A tryptophan in a loop of the target, vertebrate ribosomal protein eL22-like 1, marked the site addressed by a 94-residue helical minibinder. Around it lay hydrophobic side chains, several carboxylates and the start of an acidic tail. All structures and effects on binding described here were computed, and are plausible estimates rather than measurements.

Target sequence: MAPSKDKKPKKAWSFTLDLTHPVEDGIFDSVNFEQFLKERIKVNGKTGNLGSIVHIGRLKSKITVSSEKKFSKRYLKYLTKKYLKKNNLRDWLRVVASDKETYELRYFQISQDDESESEE

Starting binder sequence: MPDKEEVKRAVLKRVKRFGPERRKLMRKLLDEVVKEAKRKGISLLEAFQKSLKATHQEGMGVKDKKIKREYQLMFEDYRILKKFIRKAERRLSQ

Folding the sequences together gives this model.
Amino acid sequence: MAPSKDKKPKKAWSFTLDLTHPVEDGIFDSVNFEQFLKERIKVNGKTGNLGSIVHIGRLKSKITVSSEKKFSKRYLKYLTKKYLKKNNLRDWLRVVASDKETYELRYFQISQDDESESEE
Amino acid sequence: MPDKEEVKRAVLKRVKRFGPERRKLMRKLLDEVVKEAKRKGISLLEAFQKSLKATHQEGMGVKDKKIKREYQLMFEDYRILKKFIRKAERRLSQ
Repeated sequence: MAPSKDKKPKKAWSFTLDLTHPVEDGIFDSVNFEQFLKERIKVNGKTGNLGSIVHIGRLKSKITVSSEKKFSKRYLKYLTKKYLKKNNLRDWLRVVASDKETYELRYFQISQDDESESEE
Repeated sequence: MPDKEEVKRAVLKRVKRFGPERRKLMRKLLDEVVKEAKRKGISLLEAFQKSLKATHQEGMGVKDKKIKREYQLMFEDYRILKKFIRKAERRLSQ
């Protein structure tokens, strides 16, 4: 019986960044952010070297980052916060874990007025 | 395409759920953006988009925390109004 060395990593780590709201409002450039991720994610200790190991895709206002090598959700959060700081967006947006594999950019809620009464 | 004044009236009904001070501010913001949309011949959504972006851009440069918070509150109100406009236009279109 062969040992359990027969495993193959195939996109074992996959995370989504949901940028929908700030992109729709015109204050966030998802194309620029995608490029930032491509340049800053390290592979084999080098930035700008994704190759076939890390894949970054953008569809509408969501970015998916998939990796065949160990890649933490927290590392993605760190890079996203760094981007927000670089672009002076930290006073407006925060990075929220909306799902086990998803971060979302949400606005801070400043007012306490209750407008949660839905009518649609 | 619904008339801008008809959309404004529908949005003002939704604004009634807020307290009197916030409702007064939202009405003023809405009035100003509707005027801007008419003057430039652009849609209400486009005009509100421009107001959102301008408020954010101005607020980014503010160092005083109280003044920045005022920009953040105004930005929040524009986002709410934009949502109400989107809903009103959908309803009035069919």

In the starting model, binder helices 3 and 4 formed most of the interface. Their residues H56, Q72 and F75 met that tryptophan, W92, while binder E76 hydrogen-bonded to target I110 and S111. Basic binder side chains paired with target D25, D91 and the tail. This design served as the first lead, and each new design was made from, and compared with, the current lead.

The paired mutations R14->L and M60->K left predicted binding about the same. Binder position 14 lost its salt bridge to target E120, whereas K60 rested against target N88 and W92, which the methionine had only grazed. Binder R79 also lost its salt bridge to target D25. Gains and losses may have cancelled, and neither mutation was kept.

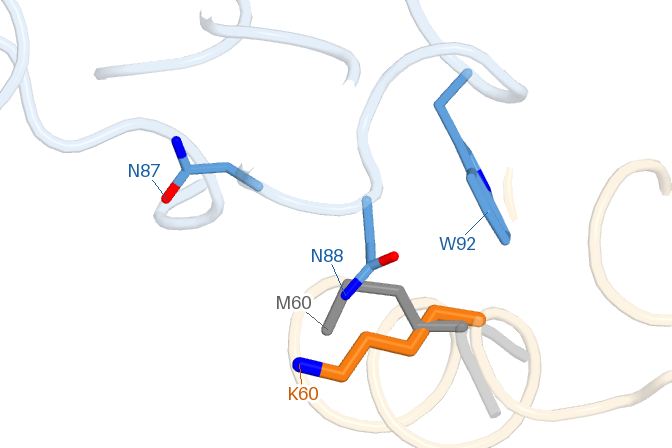
Binder M60->K beside target N87, N88 and W92, with the old side chain in gray, the new one in orange and target residues in blue. Each close-up shows one of several predicted models, with close polar atoms joined by dashes; the discussion ignores those that don't recur across predictions.

The predicted interaction of the L73->K design gained strength, making it the current lead. On helix 4, the lysine preserved the leucine's contact with target I110 but not with S111. No new salt bridge appeared, although a positive charge may have suited the nearby acidic tail.

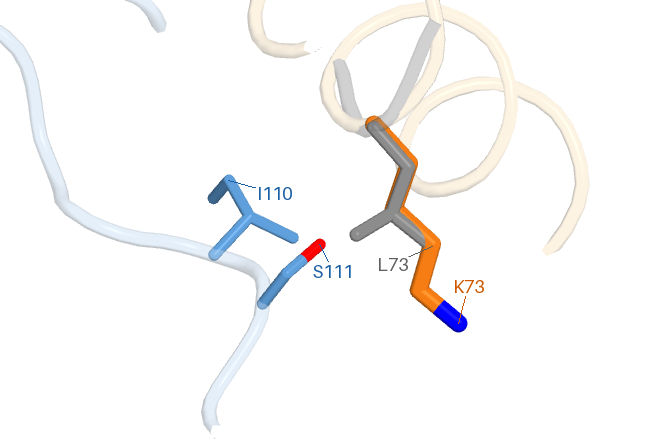
Binder L73->K with target I110 and S111.

Applied to this lead, R17->D yielded an equivalent binder in the prediction and was set aside. The helix 1 arginine had merely skimmed target E115, S116 and E117, and the aspartate skimmed E115, so the position was probably too peripheral for charge reversal to matter.

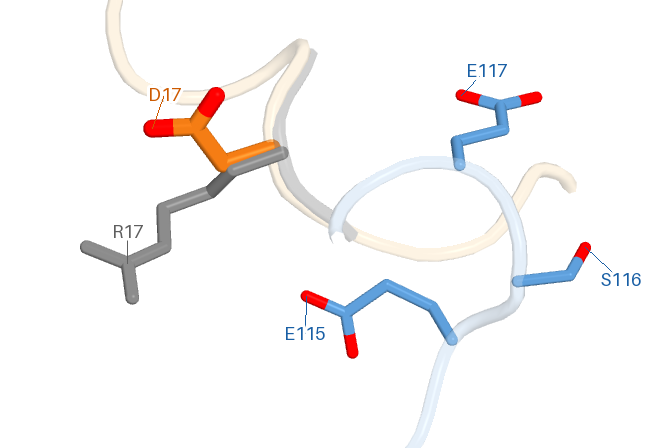
Binder R17->D with target E115, S116 and E117.

For F84->Q with K87->E, the computed result was essentially no change in binding, and the lead stood. Neither helix 4 position held a lasting contact with the target before or after mutation.

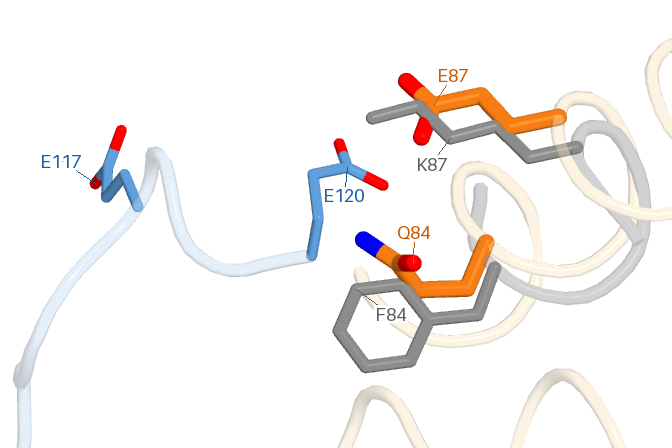
Binder F84->Q and K87->E with target E117 and E120.

The F84->L design matched the modelled strength of the current lead without replacing it. Like the phenylalanine, the smaller leucine found no stable partner on the target.

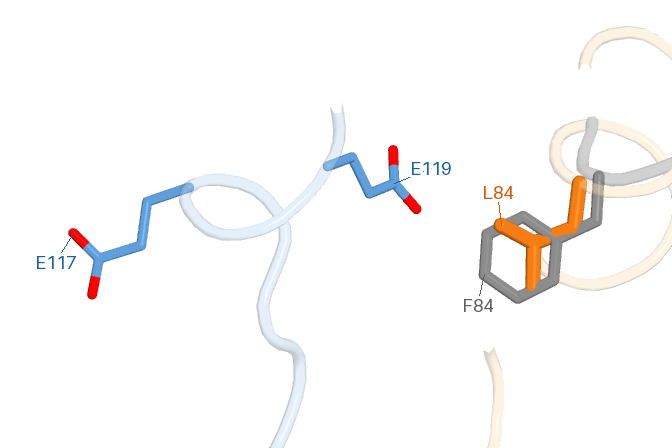
Binder F84->L with target E117 and E119.

Introducing K87->H gave about the same expected affinity, and the mutation was dropped. The lysine had formed no persistent salt bridge that could be lost, and the histidine added no contact.

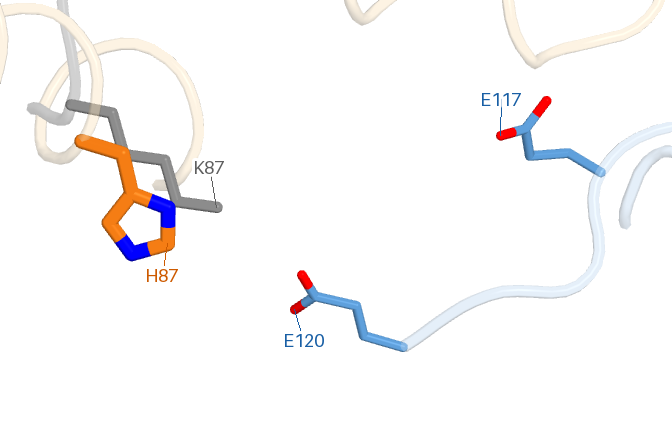
Binder K87->H with target E117 and E120.

For R79->K, the predicted outcome was weaker binding, so the arginine stayed. On helix 4, the lysine still lay against target Y107 but lost the salt bridge to target D25. Arginine's longer reach and flat guanidinium group may have served this spot better. The bridge alone was an incomplete explanation, since it had also vanished in the first design at no net cost.

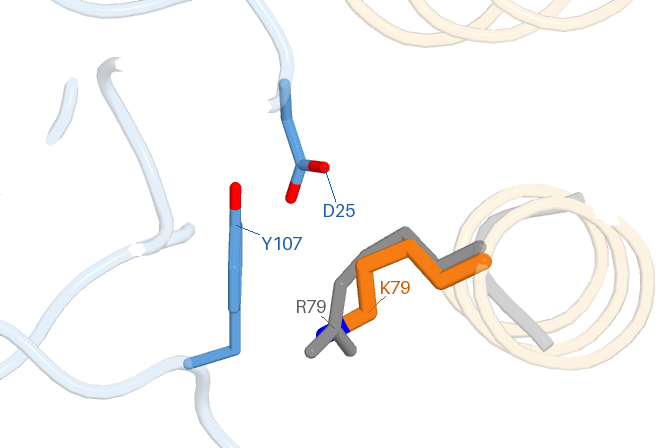
Binder R79->K with target D25 and Y107.

The computed interaction kept its strength with F18->P, which was not adopted. In this binder loop, phenylalanine had leaned on target D114, while proline only brushed D113 and D114. An aromatic ring against so acidic a segment apparently contributed little.

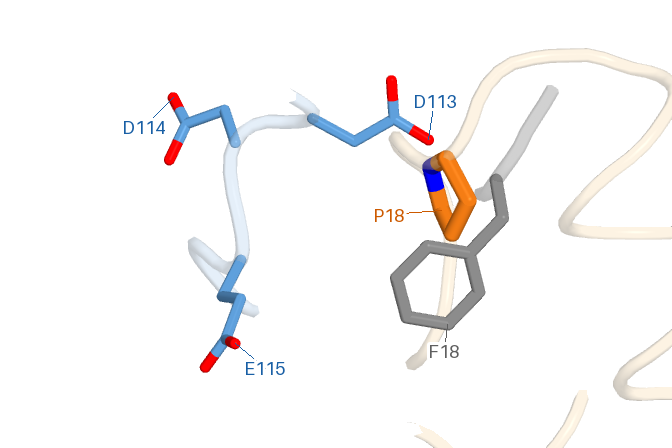
Binder F18->P with target D113, D114 and E115.

Together, Q72->R and F75->L yielded a far looser predicted binder and were rejected. On helix 4, R72 retained the glutamine's hydrogen bond to the target D91 backbone and its contacts with W92 and I110. L75, however, reached only W92, whereas the phenylalanine had also covered target I27 and Y107. An underfilled hydrophobic patch was a plausible cause, although the mutations were not tested separately.

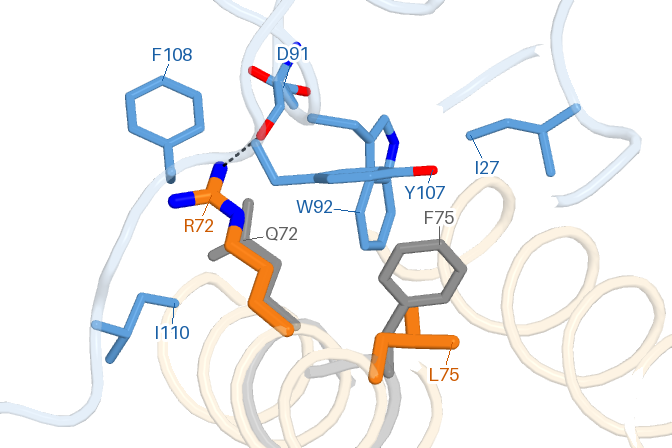
Binder Q72->R and F75->L with target I27, D91, W92, Y107 and I110.

The combination of F48->M and K83->R was predicted to improve binding and became the current lead. R83, on helix 4, formed a salt bridge with target E115, where the lysine had made no sustained contact in the preceding lead. Position 48, on helix 3, did not engage the target with either side chain, but it could have acted indirectly, so neither mutation could be credited alone.

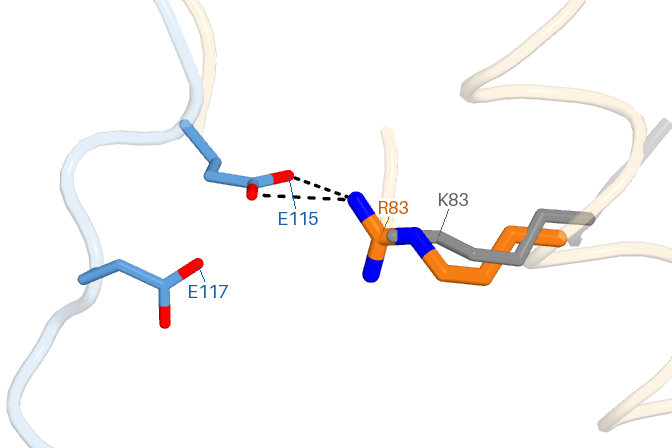
Binder K83->R with target E115 and E117.

The R86->Y design retained the lead's predicted strength and was not pursued. The tyrosine gave up a salt bridge from helix 4 to target E24 and formed nothing lasting in its place, suggesting that this ion pair was dispensable.

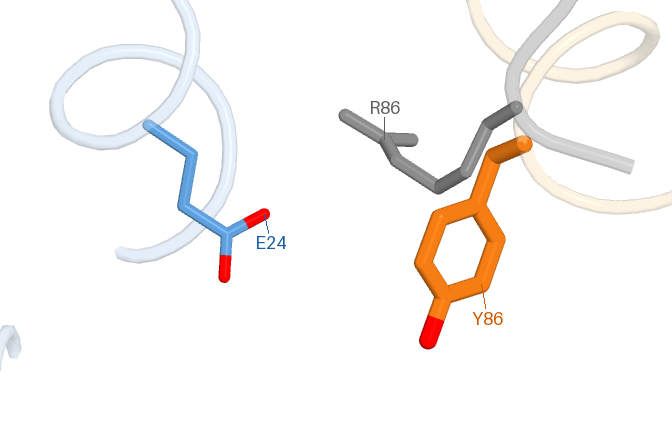
Binder R86->Y with target E24.

Placed in the binder loop, F18->Y produced comparable computed affinity and left the lead as it was. The phenylalanine's contacts with target D114 and E115 gave way to glancing ones with D113 and E115. As with proline, loosening this contact seemed to cost little.

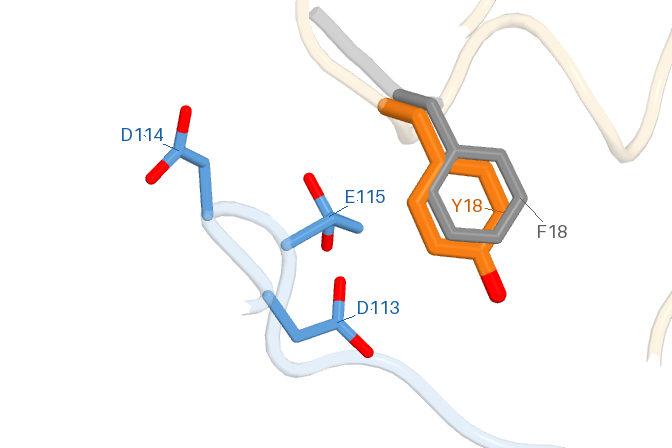
Binder F18->Y with target D113, D114 and E115.

For K68->T with E76->M, the prediction was far worse binding, and both were discarded. In the lead, these helix 4 residues had supplied a salt bridge from K68 to target D91 and hydrogen bonds from E76 to the backbone of target I110 and S111 and the S111 hydroxyl. The mutant could not be placed reliably on the target, so its contacts were unknown. Neither replacement carried the original charge, and either loss might have been responsible.

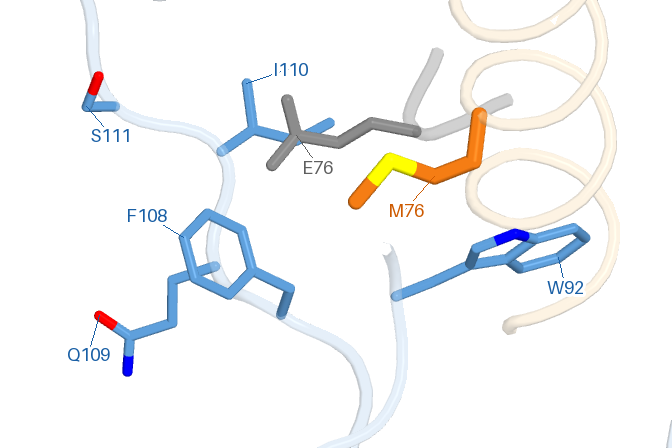
Binder E76->M with target W92, Q109, I110 and S111.

The modelled interaction of the K73->E design lost strength, and the lysine was retained. Both side chains lay against target I110, so the contacts did not explain the difference. With lysine favored over both leucine and glutamate, a longer-range attraction to the acidic tail remained a reasonable inference.

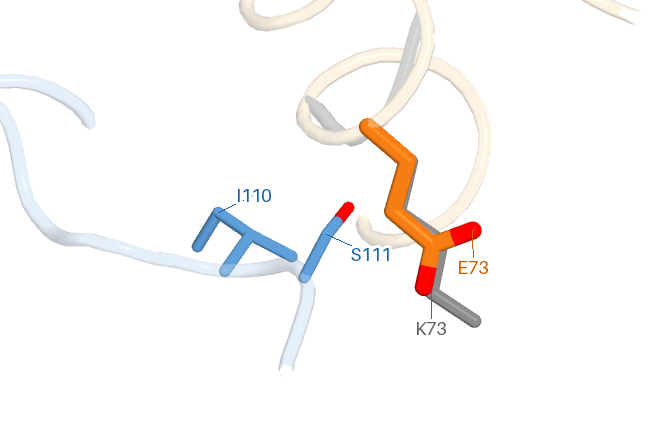
Binder K73->E with target I110 and S111.

Applied to helix 1, R17->H gave a binder expected to equal the current lead, and it was not carried forward. Faint contacts shifted from target E115, S116 and E117 to S116, E117 and S118, again suggesting a tolerant position at the rim.

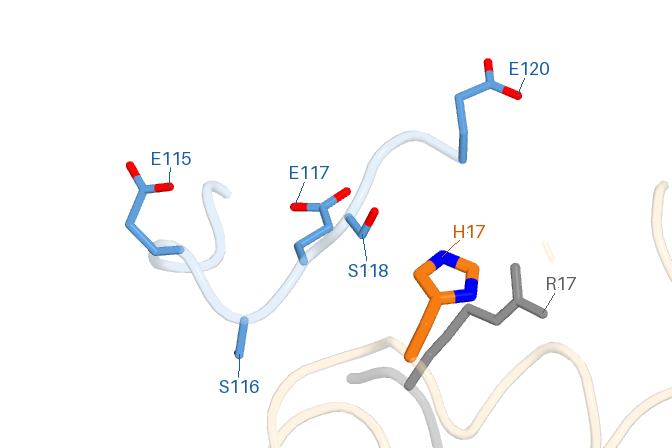
Binder R17->H with target E115, S116, E117 and S118.

The predicted outcome of H56->F was better binding, and this design took over as lead. The helix 3 phenylalanine kept the histidine's contacts with target I27 and W92 and added L89. A slightly larger, nonpolar ring presumably complemented these hydrophobic side chains better than the polar imidazole had.

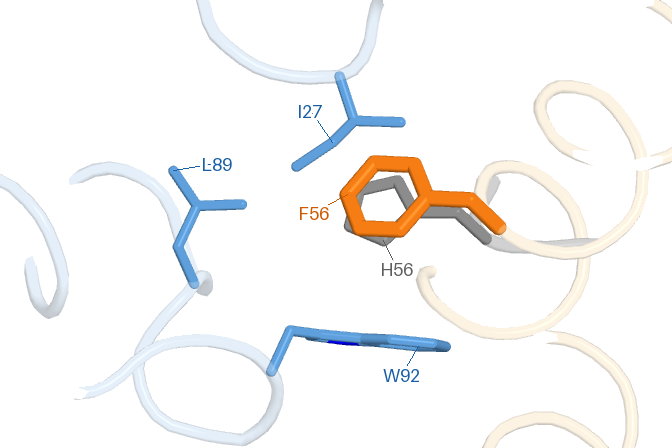
Binder H56->F with target I27, L89 and W92.

With E76->K and I80->A, the predicted interaction weakened greatly, and the pair was rejected. K76 lost the glutamate's hydrogen bonds to target I110 and S111 and its contact with Q109, and scarcely reached I110. Binder M60 also slipped off target W92. Position 80, further along helix 4, had no regular target contact in either form. Lysine's inability to accept hydrogen bonds through its charged side chain was the likelier cause, though a structural effect of I80->A could not be excluded.

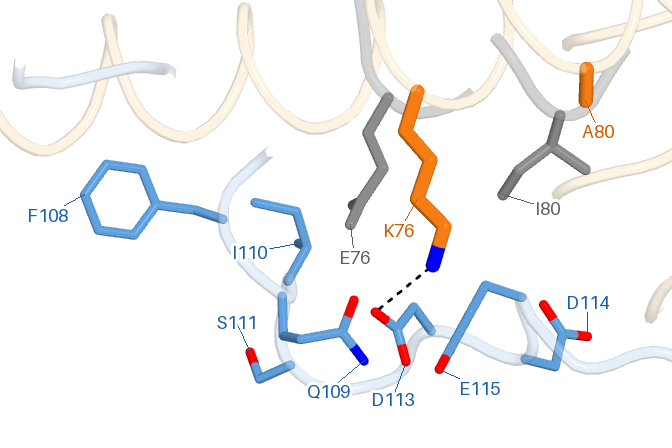
Binder E76->K and I80->A with target Q109, I110, S111 and neighboring residues.

Introducing F75->W yielded a much looser binder in the model, so the phenylalanine remained. The tryptophan still met target I27, W92 and Y107 and also reached D25, so lost contacts could not account for the result. The bulkier indole may have fitted poorly or crowded the D25 carboxylate.

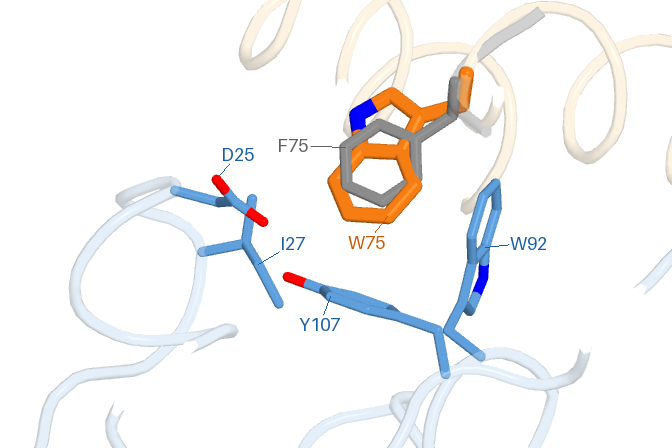
Binder F75->W with target D25, I27, W92 and Y107.

The reversion R83->K made little difference to predicted binding, and the arginine was kept. In the current lead R83 no longer held a persistent target contact, nor did the lysine that replaced it. This cast doubt on the salt bridge to target E115 as the source of the earlier gain, without directly testing F48->M.

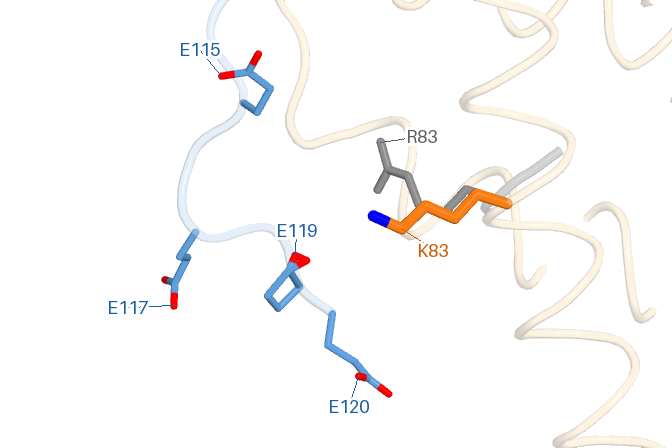
Binder R83->K with target E115, E117, E119 and E120.

The best design overall therefore carried F48->M, H56->F, L73->K and K83->R. It was predicted to bind far better than the starting design, with a confidently modelled interface.

Final binder sequence: MPDKEEVKRAVLKRVKRFGPERRKLMRKLLDEVVKEAKRKGISLLEAMQKSLKATFQEGMGVKDKKIKREYQKMFEDYRILKRFIRKAERRLSQ

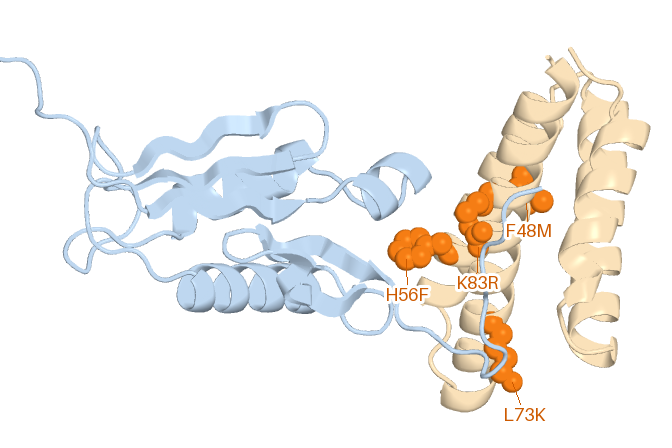
The whole final complex, with the target in pale blue, the binder in pale orange and side chains that differ from the start as orange spheres.

Taken together, the predictions favored a hydrophobic center around target W92, with binder F56 also meeting I27 and L89, and binder F75 meeting I27 and Y107. Fit appeared to matter more than bulk at position 75, where tryptophan fared far worse, as did a double mutant containing leucine. Beside this center, the favored designs kept hydrogen bonds to the target backbone, from binder Q72 to D91 and from binder E76 to I110 and S111. Both designs that replaced E76 had much weaker predicted binding, although each carried a second mutation.

Around these positions the predictions favored positive charge on the binder, specifically lysine at 73 and arginine at 79, while K68 and K82 kept salt bridges to target D91 and D25. Mutations at binder positions 17, 18, 84, 86 and 87 offered little. The changes to avoid, on this computed evidence, were resizing F75, removing the E76 carboxylate, shortening R79 and placing an acid at position 73.